Design review: a minibinder against YopX protein domain-containing protein

The target is a YopX protein domain-containing protein from Bacteroidales.

Target sequence: MENKAVAFIKSNEWFKSTMVEHGTHNGYVAVPPVNKYHGMSYFDIEDIDVHGGITFSEPAINGEESFGSKRKYNPKYVGKRNPILDDVEFITDNTEVGDDWWIFGFDTFHYGDNEYDWDKQAVVQETRYLMEQLDK

Starting binder sequence: PSYREQLIERIEELLDEIAELNPEVAGLMARYFASILEIYDKGDPESPEALEALERHVASLELVKKKAEEKVAAEAGQ

Co-folded model of the target and the binder:
Amino acid sequence: MENKAVAFIKSNEWFKSTMVEHGTHNGYVAVPPVNKYHGMSYFDIEDIDVHGGITFSEPAINGEESFGSKRKYNPKYVGKRNPILDDVEFITDNTEVGDDWWIFGFDTFHYGDNEYDWDKQAVVQETRYLMEQLDK
Amino acid sequence: PSYREQLIERIEELLDEIAELNPEVAGLMARYFASILEIYDKGDPESPEALEALERHVASLELVKKKAEEKVAAEAGQ
């Protein structure tokens, strides 16, 4: 039985006028329920090497307590598709993220990040590296 | 409160306000803030360089908040 992970990137274009130096995109990998990391907090993941560490860990369908910020509860999205899946660019052939899947991600918003070091191709490569590690 | 504490308090206030408008954006900016602290708390967190990084982040958050406010207003006007 094979459920292939889905990888995608999200543009940081929204932030261009904000004076924040950042990479061009952030990267994400969605994994099926059979994946050994499924449901894990990024604080509990020790084996994954990605830029700045994993900084996003949320289910594909939001629960009451499953927003990416500890300071957030947004009842508008409870029981609905995770908004992280909106306006994405998929980098895998499989683009179907199931309702019971889990999503991990890293960002290029670490102090010192910039568009030249973290251009689109660099983020794509790092996202594929994250996917390979999650698939172990 | 020290000047550093005042900057941090302002950053946290702005993050809360941005979170009311766009929680995903607030999350990214909160992680950026954390990365500034990680770098400078290992050395002198009151150094001119550390304070300048915090000052720049305040300025960045003001622009982020303004953009988030404009987006919400545009959606409400539809």
């Amino acid at each position: 039985m094979e459920n292939k992970a889905v990888a995608f990137i999200k543009s940081n274009e929204w932030f261009k006028s904000t004076m924040v130096e950042h990479g061009t995109h952030n990267g994400y990998v969605a994994v099926p329920p059979v994946n050994k990391y499924h449901g894990m907090s990024y604080f509990d993941i020790e084996d994954i090497d990605v830029h700045g560490g994993i900084t996003f860990s949320e289910p594909a369908i939001n629960g009451e307590e499953s927003f990416g910020s500890k300071r957030k509860y947004n009842p508008k999205y409870v029981g609905k598709r995770n908004p992280i899946l909106d306006d994405v660019e998929f980098i895998t052939d499989n683009t179907e993220v199931g309702d019971d899947w889990w999503i991990f991600g890293f960002d290029t918003f670490h102090y010192g990040d910039n568009e030249y070091d973290w251009d689109k191709q660099a983020v794509v490569q790092e996202t594929r590296y994250l996917m390979e590690q999650l698939d172990k | 409160p020290s000047y550093r504490e005042q900057l941090i308090e302002r950053i946290e206030e702005l993050l809360d306000e941005i979170a009311e408008l766009n929680p995903e954006v607030a999350g990214l900016m909160a992680r950026y803030f954390a990365s500034i602290l990680e770098i400078y708390d290992k050395g002198d967190p009151e150094s001119p360089e550390a304070l300048e990084a915090l000052e720049r982040h305040v300025a960045s958050l003001e622009l982020v908040k303004k953009k988030a406010e404009e987006k919400v207003a545009a959606e409400a006007g539809q």

Every structure and every change in binding described here is a computed prediction, not a measurement.

1. Per the model, binding after Val64Leu moves neither up nor down relative to the reference, meaning the best design so far, here the starting binder. Val64, on binder helix 3, rests against target Trp14 and Thr18. Leucine keeps both and reaches target Phe15, but contacts shift elsewhere, with binder Ser35 losing its hold on target His110 and Tyr111. The gains and losses may cancel, and valine stays.

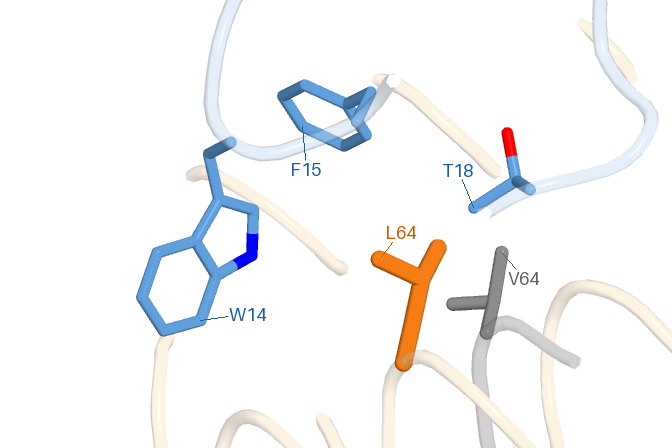
Val64Leu beside target Trp14, Phe15 and Thr18, with the old side chain gray, the new one orange and target residues blue. The close-ups each come from a single predicted structure, whose polar contacts are dashed; the description keeps to bonds found in a majority of the models.

2. Under Ala19Gln and Glu20Arg, both on binder helix 1, the predicted affinity does not move. Gln19 meets target Arg71, where alanine has no stable partner, while Arg20 gives up the glutamate's faint contact with target Lys72. These positions seem peripheral, since the pair is tolerated despite a charge reversal. Neither mutation is kept.

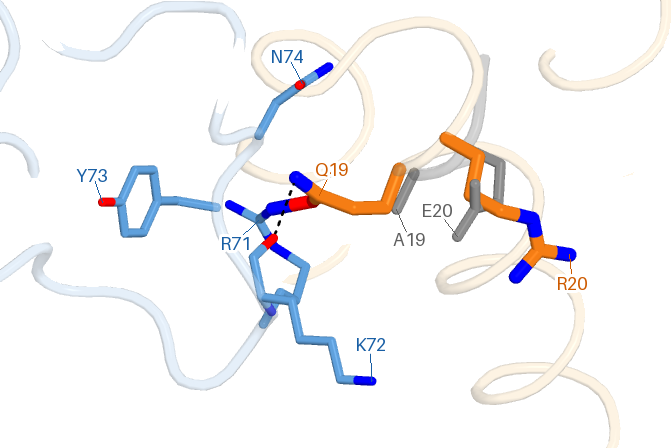
Ala19Gln and Glu20Arg with target Arg71, Lys72, Tyr73 and Asn74.

3. Carrying Leu28Pro and Arg31Leu, the binder is impaired in predicted binding, and the reference stands. On its helix 2, Leu28 lies against target Phe15, Asp107 and Phe109, while Arg31 touches target Thr55 and forms a salt bridge with Asp107. The variant cannot be placed reliably on the target. Proline could both distort the helix and remove hydrophobic packing, but the two mutations are not separated here.

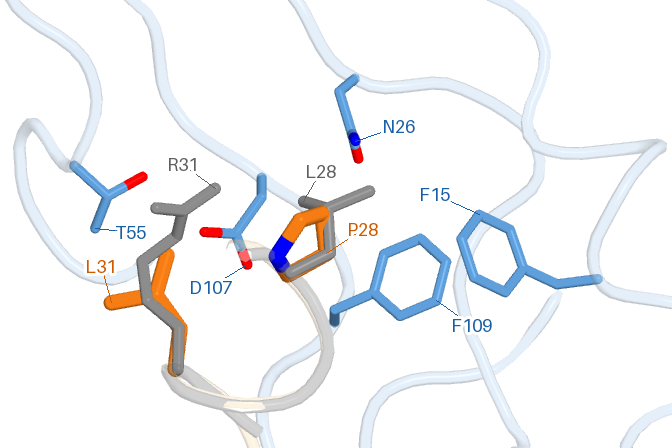
Leu28Pro and Arg31Leu, laid onto the earlier design's pose, near target Phe15, Thr55, Asp107 and Phe109.

4. Modelled binding after Ser35Gln and Lys67Arg stays level with the reference, and neither is adopted. Both original binder residues hydrogen-bond to the target backbone, Ser35 from helix 2 to Tyr111 and Lys67 from helix 3 to Trp14. Glutamine and arginine can also donate hydrogen bonds, but the variant's pose is too uncertain to say whether they do.

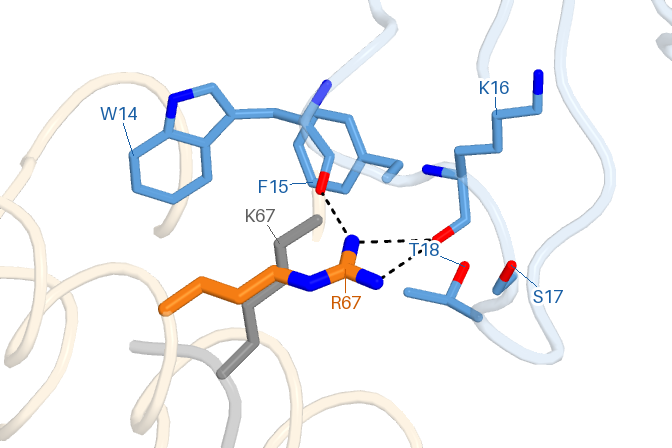
Lys67Arg alongside target residues Trp14 through Thr18.

5. Under Tyr40Phe and Val64Tyr, the computed affinity does not shift. Phenylalanine removes the hydroxyl from Tyr40 on binder helix 2, a residue that hydrogen-bonds to target Tyr111. The other mutation puts a large ring where valine meets target Trp14 and Thr18. With no dependable pose, two harmless changes cannot be told from two opposing ones, and the reference remains.

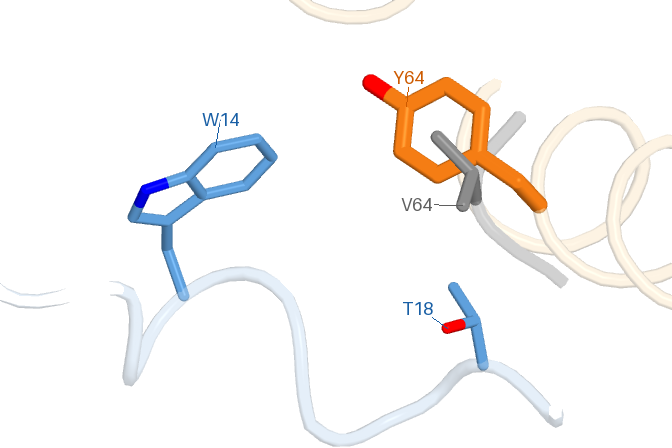
Val64Tyr next to target Trp14 and Thr18.

6. Carrying Ala59Ile, the binder is unchanged in expected binding in relation to the reference. Ala59, on binder helix 3, touches Met19 in a target loop, and isoleucine touches the same residue without finding another. The extra hydrophobic bulk appears to add little, so alanine stays.

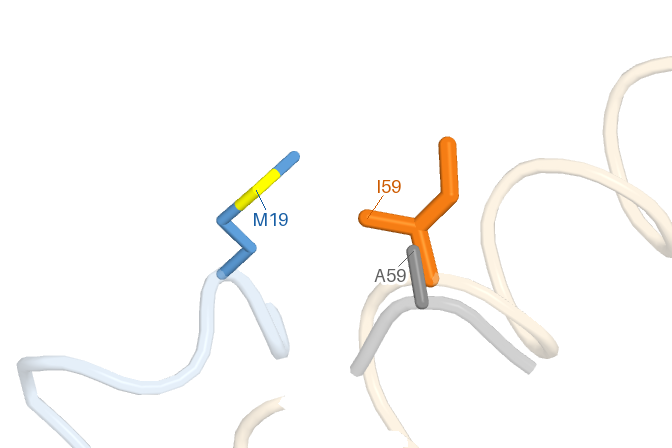
Ala59Ile facing target Met19.

7. Per the model, binding after Leu28Ala and Ile39Leu moves downward, and both mutations are dropped. On binder helix 2, alanine removes most of the side chain that meets target Phe15, Asp107 and Phe109, while leucine reshapes the one against target Tyr111. No trustworthy pose emerges. Both variants that replace Leu28 fare worse, which suggests its packing matters, although each carries a second mutation.

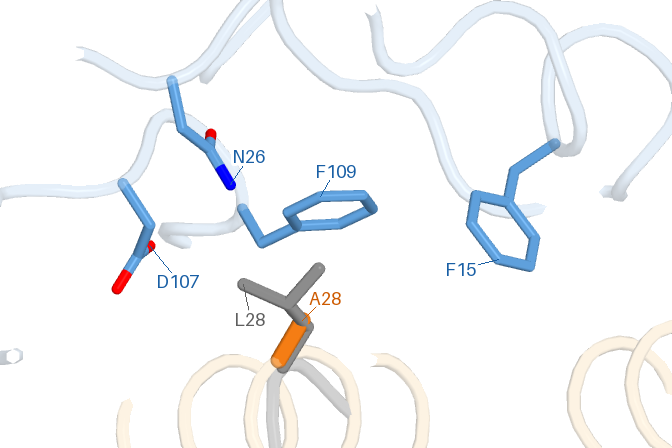
Leu28Ala among target Phe15, Asn26, Asp107 and Phe109.

8. Under Ala59Val, the predicted affinity of the binder holds steady. Valine contacts only target Met19, just as alanine and isoleucine do. Binder position 59 therefore looks indifferent to size across these aliphatic side chains, and the reference keeps its alanine.

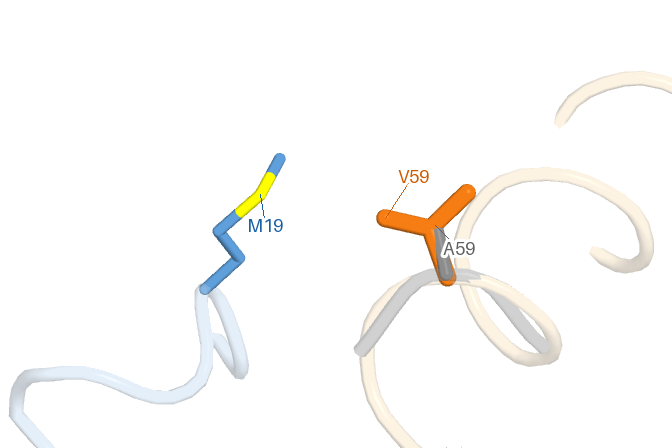
Ala59Val facing target Met19.

9. Carrying Ser35Ile and Leu63Met, the binder is predicted to bind less well than the reference, so neither goes forward. Isoleucine lacks the hydroxyl of binder Ser35, which sits against target His110 and bonds to the backbone of Tyr111. Methionine is more flexible than Leu63, which leans from binder helix 3 onto target Thr18 and Met19. Either change could be costly, and the variant's placement is too doubtful to decide between them.

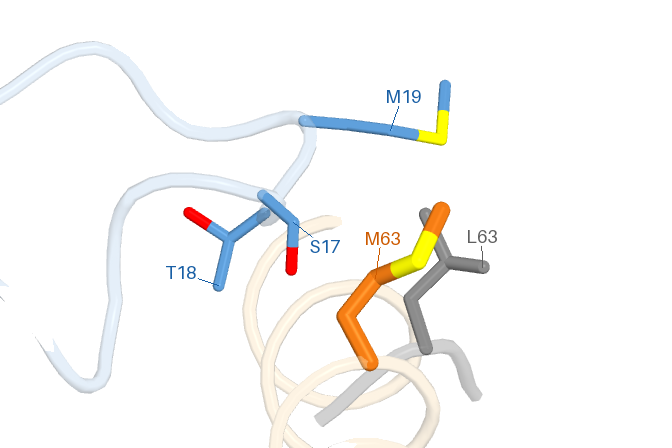
Leu63Met near target Ser17, Thr18 and Met19.

10. Computed binding after Ala19Gly and Met29Ser moves neither up nor down. Met29, on binder helix 2, fits against target Phe15, Val20 and Phe109, whereas serine only grazes the rings. Binder Leu28 also loses target Phe109, and binder Gly19 just brushes target Arg71. The contacts do not explain why so much lost packing is tolerated. The reference is retained.

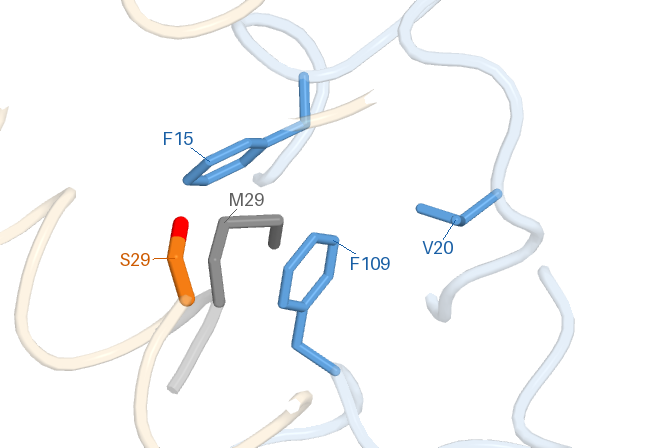
Met29Ser with target Phe15, Val20 and Phe109.

11. Under Leu63Ile, the modelled affinity does not move. Isoleucine keeps target Thr18 but loses Met19, which binder Arg56 now touches. Farther away, binder Pro23 meets target Tyr77 and binder Glu24 forms a salt bridge with target Lys10. A side chain of the same size seems acceptable, perhaps helped by these adjustments, but leucine stays.

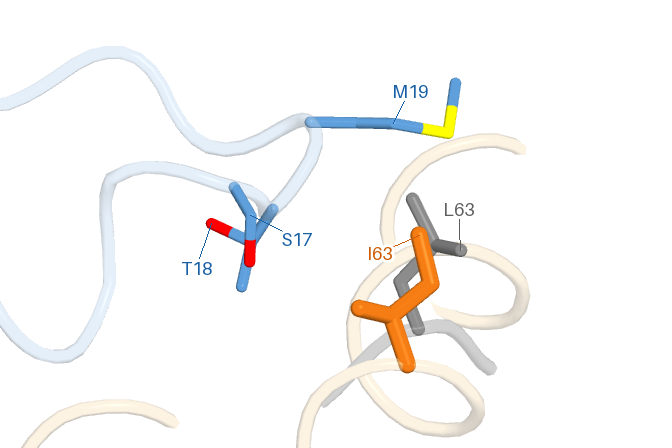
Leu63Ile beside target Ser17, Thr18 and Met19.

12. Carrying Glu24Tyr, the binder is improved in predicted binding and becomes the reference. Glu24, on binder helix 2, only skims target Lys10 and Ile84, while tyrosine settles against both. An aromatic ring plausibly suits the isoleucine and the hydrocarbon stem of the lysine better than a carboxylate does. Elsewhere, binder Pro23 gains target Tyr77 and binder Met29 loses target Phe109.

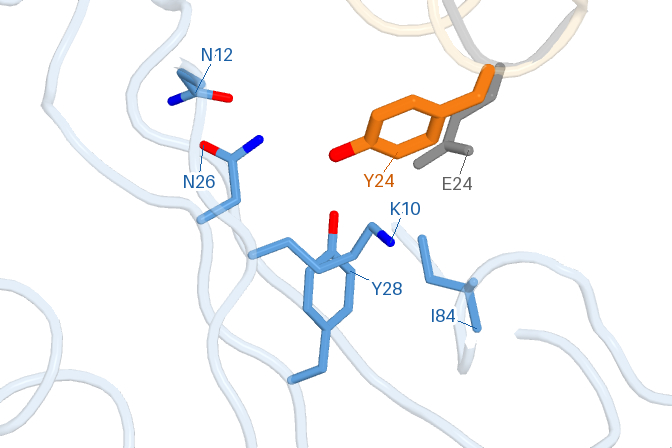
Glu24Tyr among target Lys10, Asn12, Asn26, Tyr28 and Ile84.

13. Per the model, binding after Leu63Trp moves sharply downward relative to the reference, and the mutation is discarded. Leucine fits against Thr18 and Met19 in the target loop, whereas the tryptophan variant has no reliable placement. The indole may simply be too large for a site that accepts isoleucine.

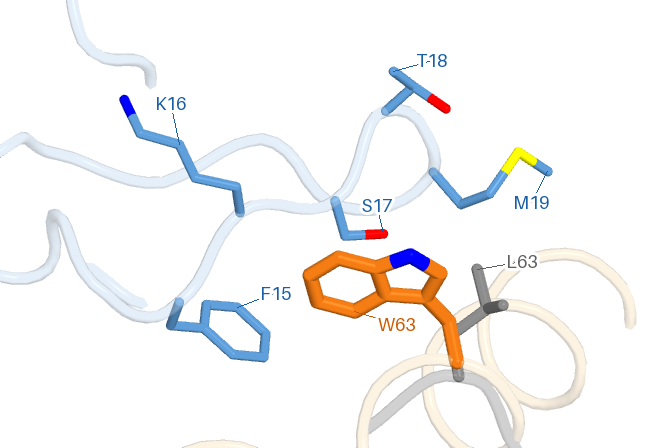
Leu63Trp alongside target residues Phe15 through Met19.

14. Under Tyr40Phe and Lys71Asp, the predicted affinity moves upward, and both join Tyr24 in the reference. Binder Phe40 still lies against target Tyr111, though without the hydrogen bond. On binder helix 3, Lys71 hardly reaches target Trp14, but aspartate hydrogen-bonds to it, presumably at the indole NH. The contact between binder Pro23 and target Tyr77 disappears. The new bond is a plausible contributor, but neither mutation is tested alone, so the gain belongs to the pair.

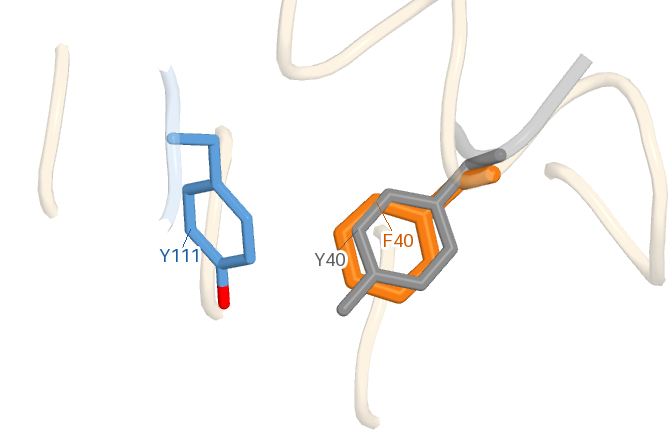
Tyr40Phe next to target Tyr111.

15. Carrying Leu63Pro, the binder is impaired in modelled binding in relation to the reference. Proline loses target Met19 and scarcely reaches Thr18, although binder Met29 regains target Phe109. The short side chain probably leaves the target loop poorly covered, and its missing backbone NH may also unsettle binder helix 3. Leucine is retained.

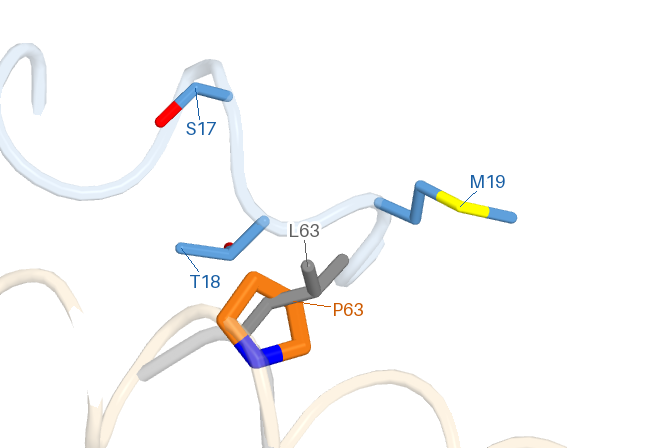
Leu63Pro near target Ser17, Thr18 and Met19.

16. Predicted binding after Ile39Thr is neither higher nor lower than that of the reference. Threonine, branched like isoleucine but smaller and more polar, preserves the contact with target Tyr111, and binder Arg31 adds a hydrogen bond to the backbone of target Thr55. The full bulk of isoleucine may be unnecessary here, but the mutation is not taken up.

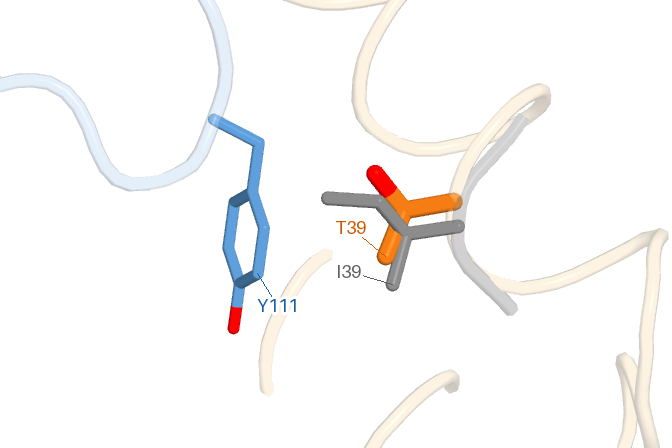
Ile39Thr facing target Tyr111.

17. Under Val64Ile, the computed affinity moves upward, and the mutation enters the reference. Isoleucine has the same target partners as valine, Trp14 and Thr18, while binder Met29 recovers target Phe109. Since leucine brings no gain in variant 1, size alone is an unlikely explanation. Isoleucine may fit more snugly because it adds a carbon while keeping valine's branch next to the backbone, though the two variants start from different references.

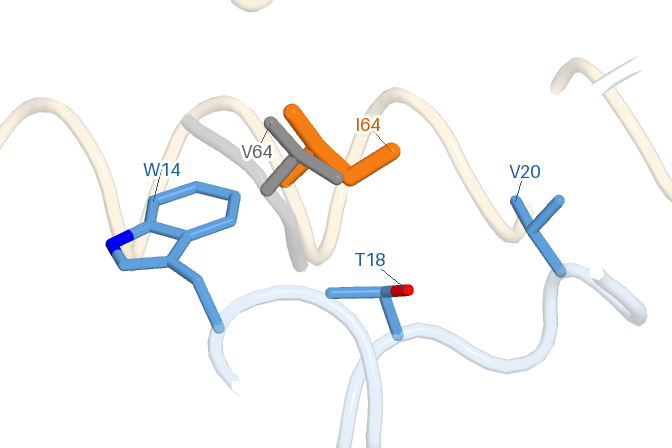
Val64Ile with target Trp14, Thr18 and Val20.

18. Carrying Arg31Gly, the binder is improved in expected binding and takes over as the reference. Just before this mutation, binder Arg31 touches target Thr55 but no longer shows its original salt bridge to Asp107. Glycine makes only glancing contact with target Phe109, so added contacts do not account for the gain. Removing a long, charged side chain may relieve crowding or the cost of stripping its water.

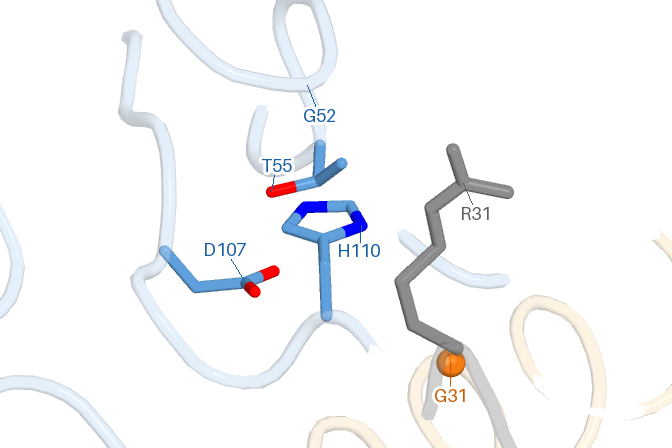
Arg31Gly among target Gly52, Thr55, Asp107 and His110.

19. Per the model, binding after Lys67Trp moves downward, and lysine stays. The new ring still touches target Trp14 but loses the hydrogen bond to its backbone. Nearby packing also rearranges: binder Tyr24 and Leu28 pick up target Trp14 and binder Ile64 picks up target Phe15, while binder Tyr24 loses target Lys10 and binder Val25 and Leu28 lose target Phe15. Both the missing bond and the disturbed packing may contribute.

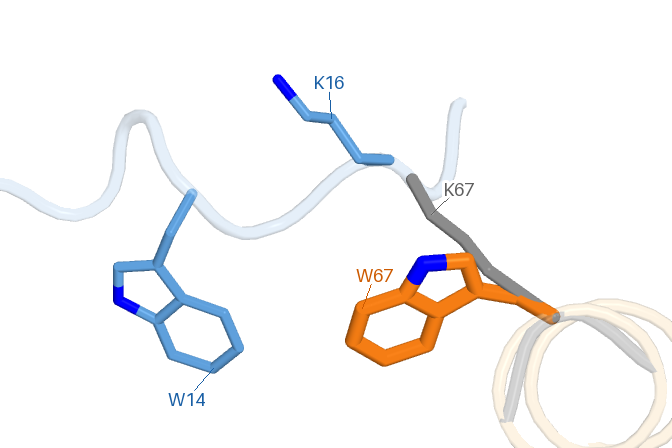
Lys67Trp, with the old binder laid onto the new pose, beside target Trp14 and Lys16.

The best design overall is variant 18, which carries Glu24Tyr, Arg31Gly, Tyr40Phe, Val64Ile and Lys71Asp. It is predicted to bind far better than the starting binder, and its interface is modelled with confidence.

Final binder sequence: PSYREQLIERIEELLDEIAELNPYVAGLMAGYFASILEIFDKGDPESPEALEALERHVASLELIKKKAEEDVAAEAGQ

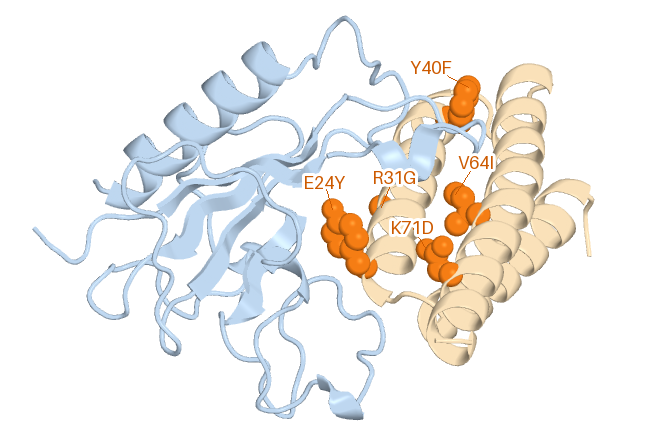
The whole final complex, with the target pale blue, the binder pale orange and the side chains that differ from the start as orange spheres.

The predictions favor a binder whose helix 2 covers the target's aromatic residues with largely hydrophobic side chains. Binder Val25, Leu28 and Met29 together cover target Trp14, Phe15, Val20 and Phe109, while binder Tyr32, Ile36, Ile39 and Phe40 gather around target Tyr111, joined by Ala53 from helix 3. The binder's small, polar Ser35 bonds to that tyrosine's backbone. At binder position 24, tyrosine is preferred to glutamate: in the final model it rests on target Lys10 and Ile84 and hydrogen-bonds to target Asn26 and Tyr28. At binder position 31, glycine is preferred to an arginine that lacks its salt bridge.

On binder helix 3, the predictions favor medium aliphatic side chains against the target loop around Thr18, with leucine or isoleucine at 63 and isoleucine at 64. They also favor hydrogen-bonding partners for target Trp14, supplied by binder Lys67 and Asp71, although the support for Asp71 comes only together with Phe40. Binder positions 19, 20 and 59 appear to offer little leverage, and Met29 seems more replaceable than its contacts suggest.

The predictions weigh against tryptophan at binder position 63 above all, and also against proline there and tryptophan at 67. Replacing binder Leu28 with alanine or proline, or combining Ser35Ile with Leu63Met, looks unfavorable too, though that evidence comes only from paired mutations with uncertain poses.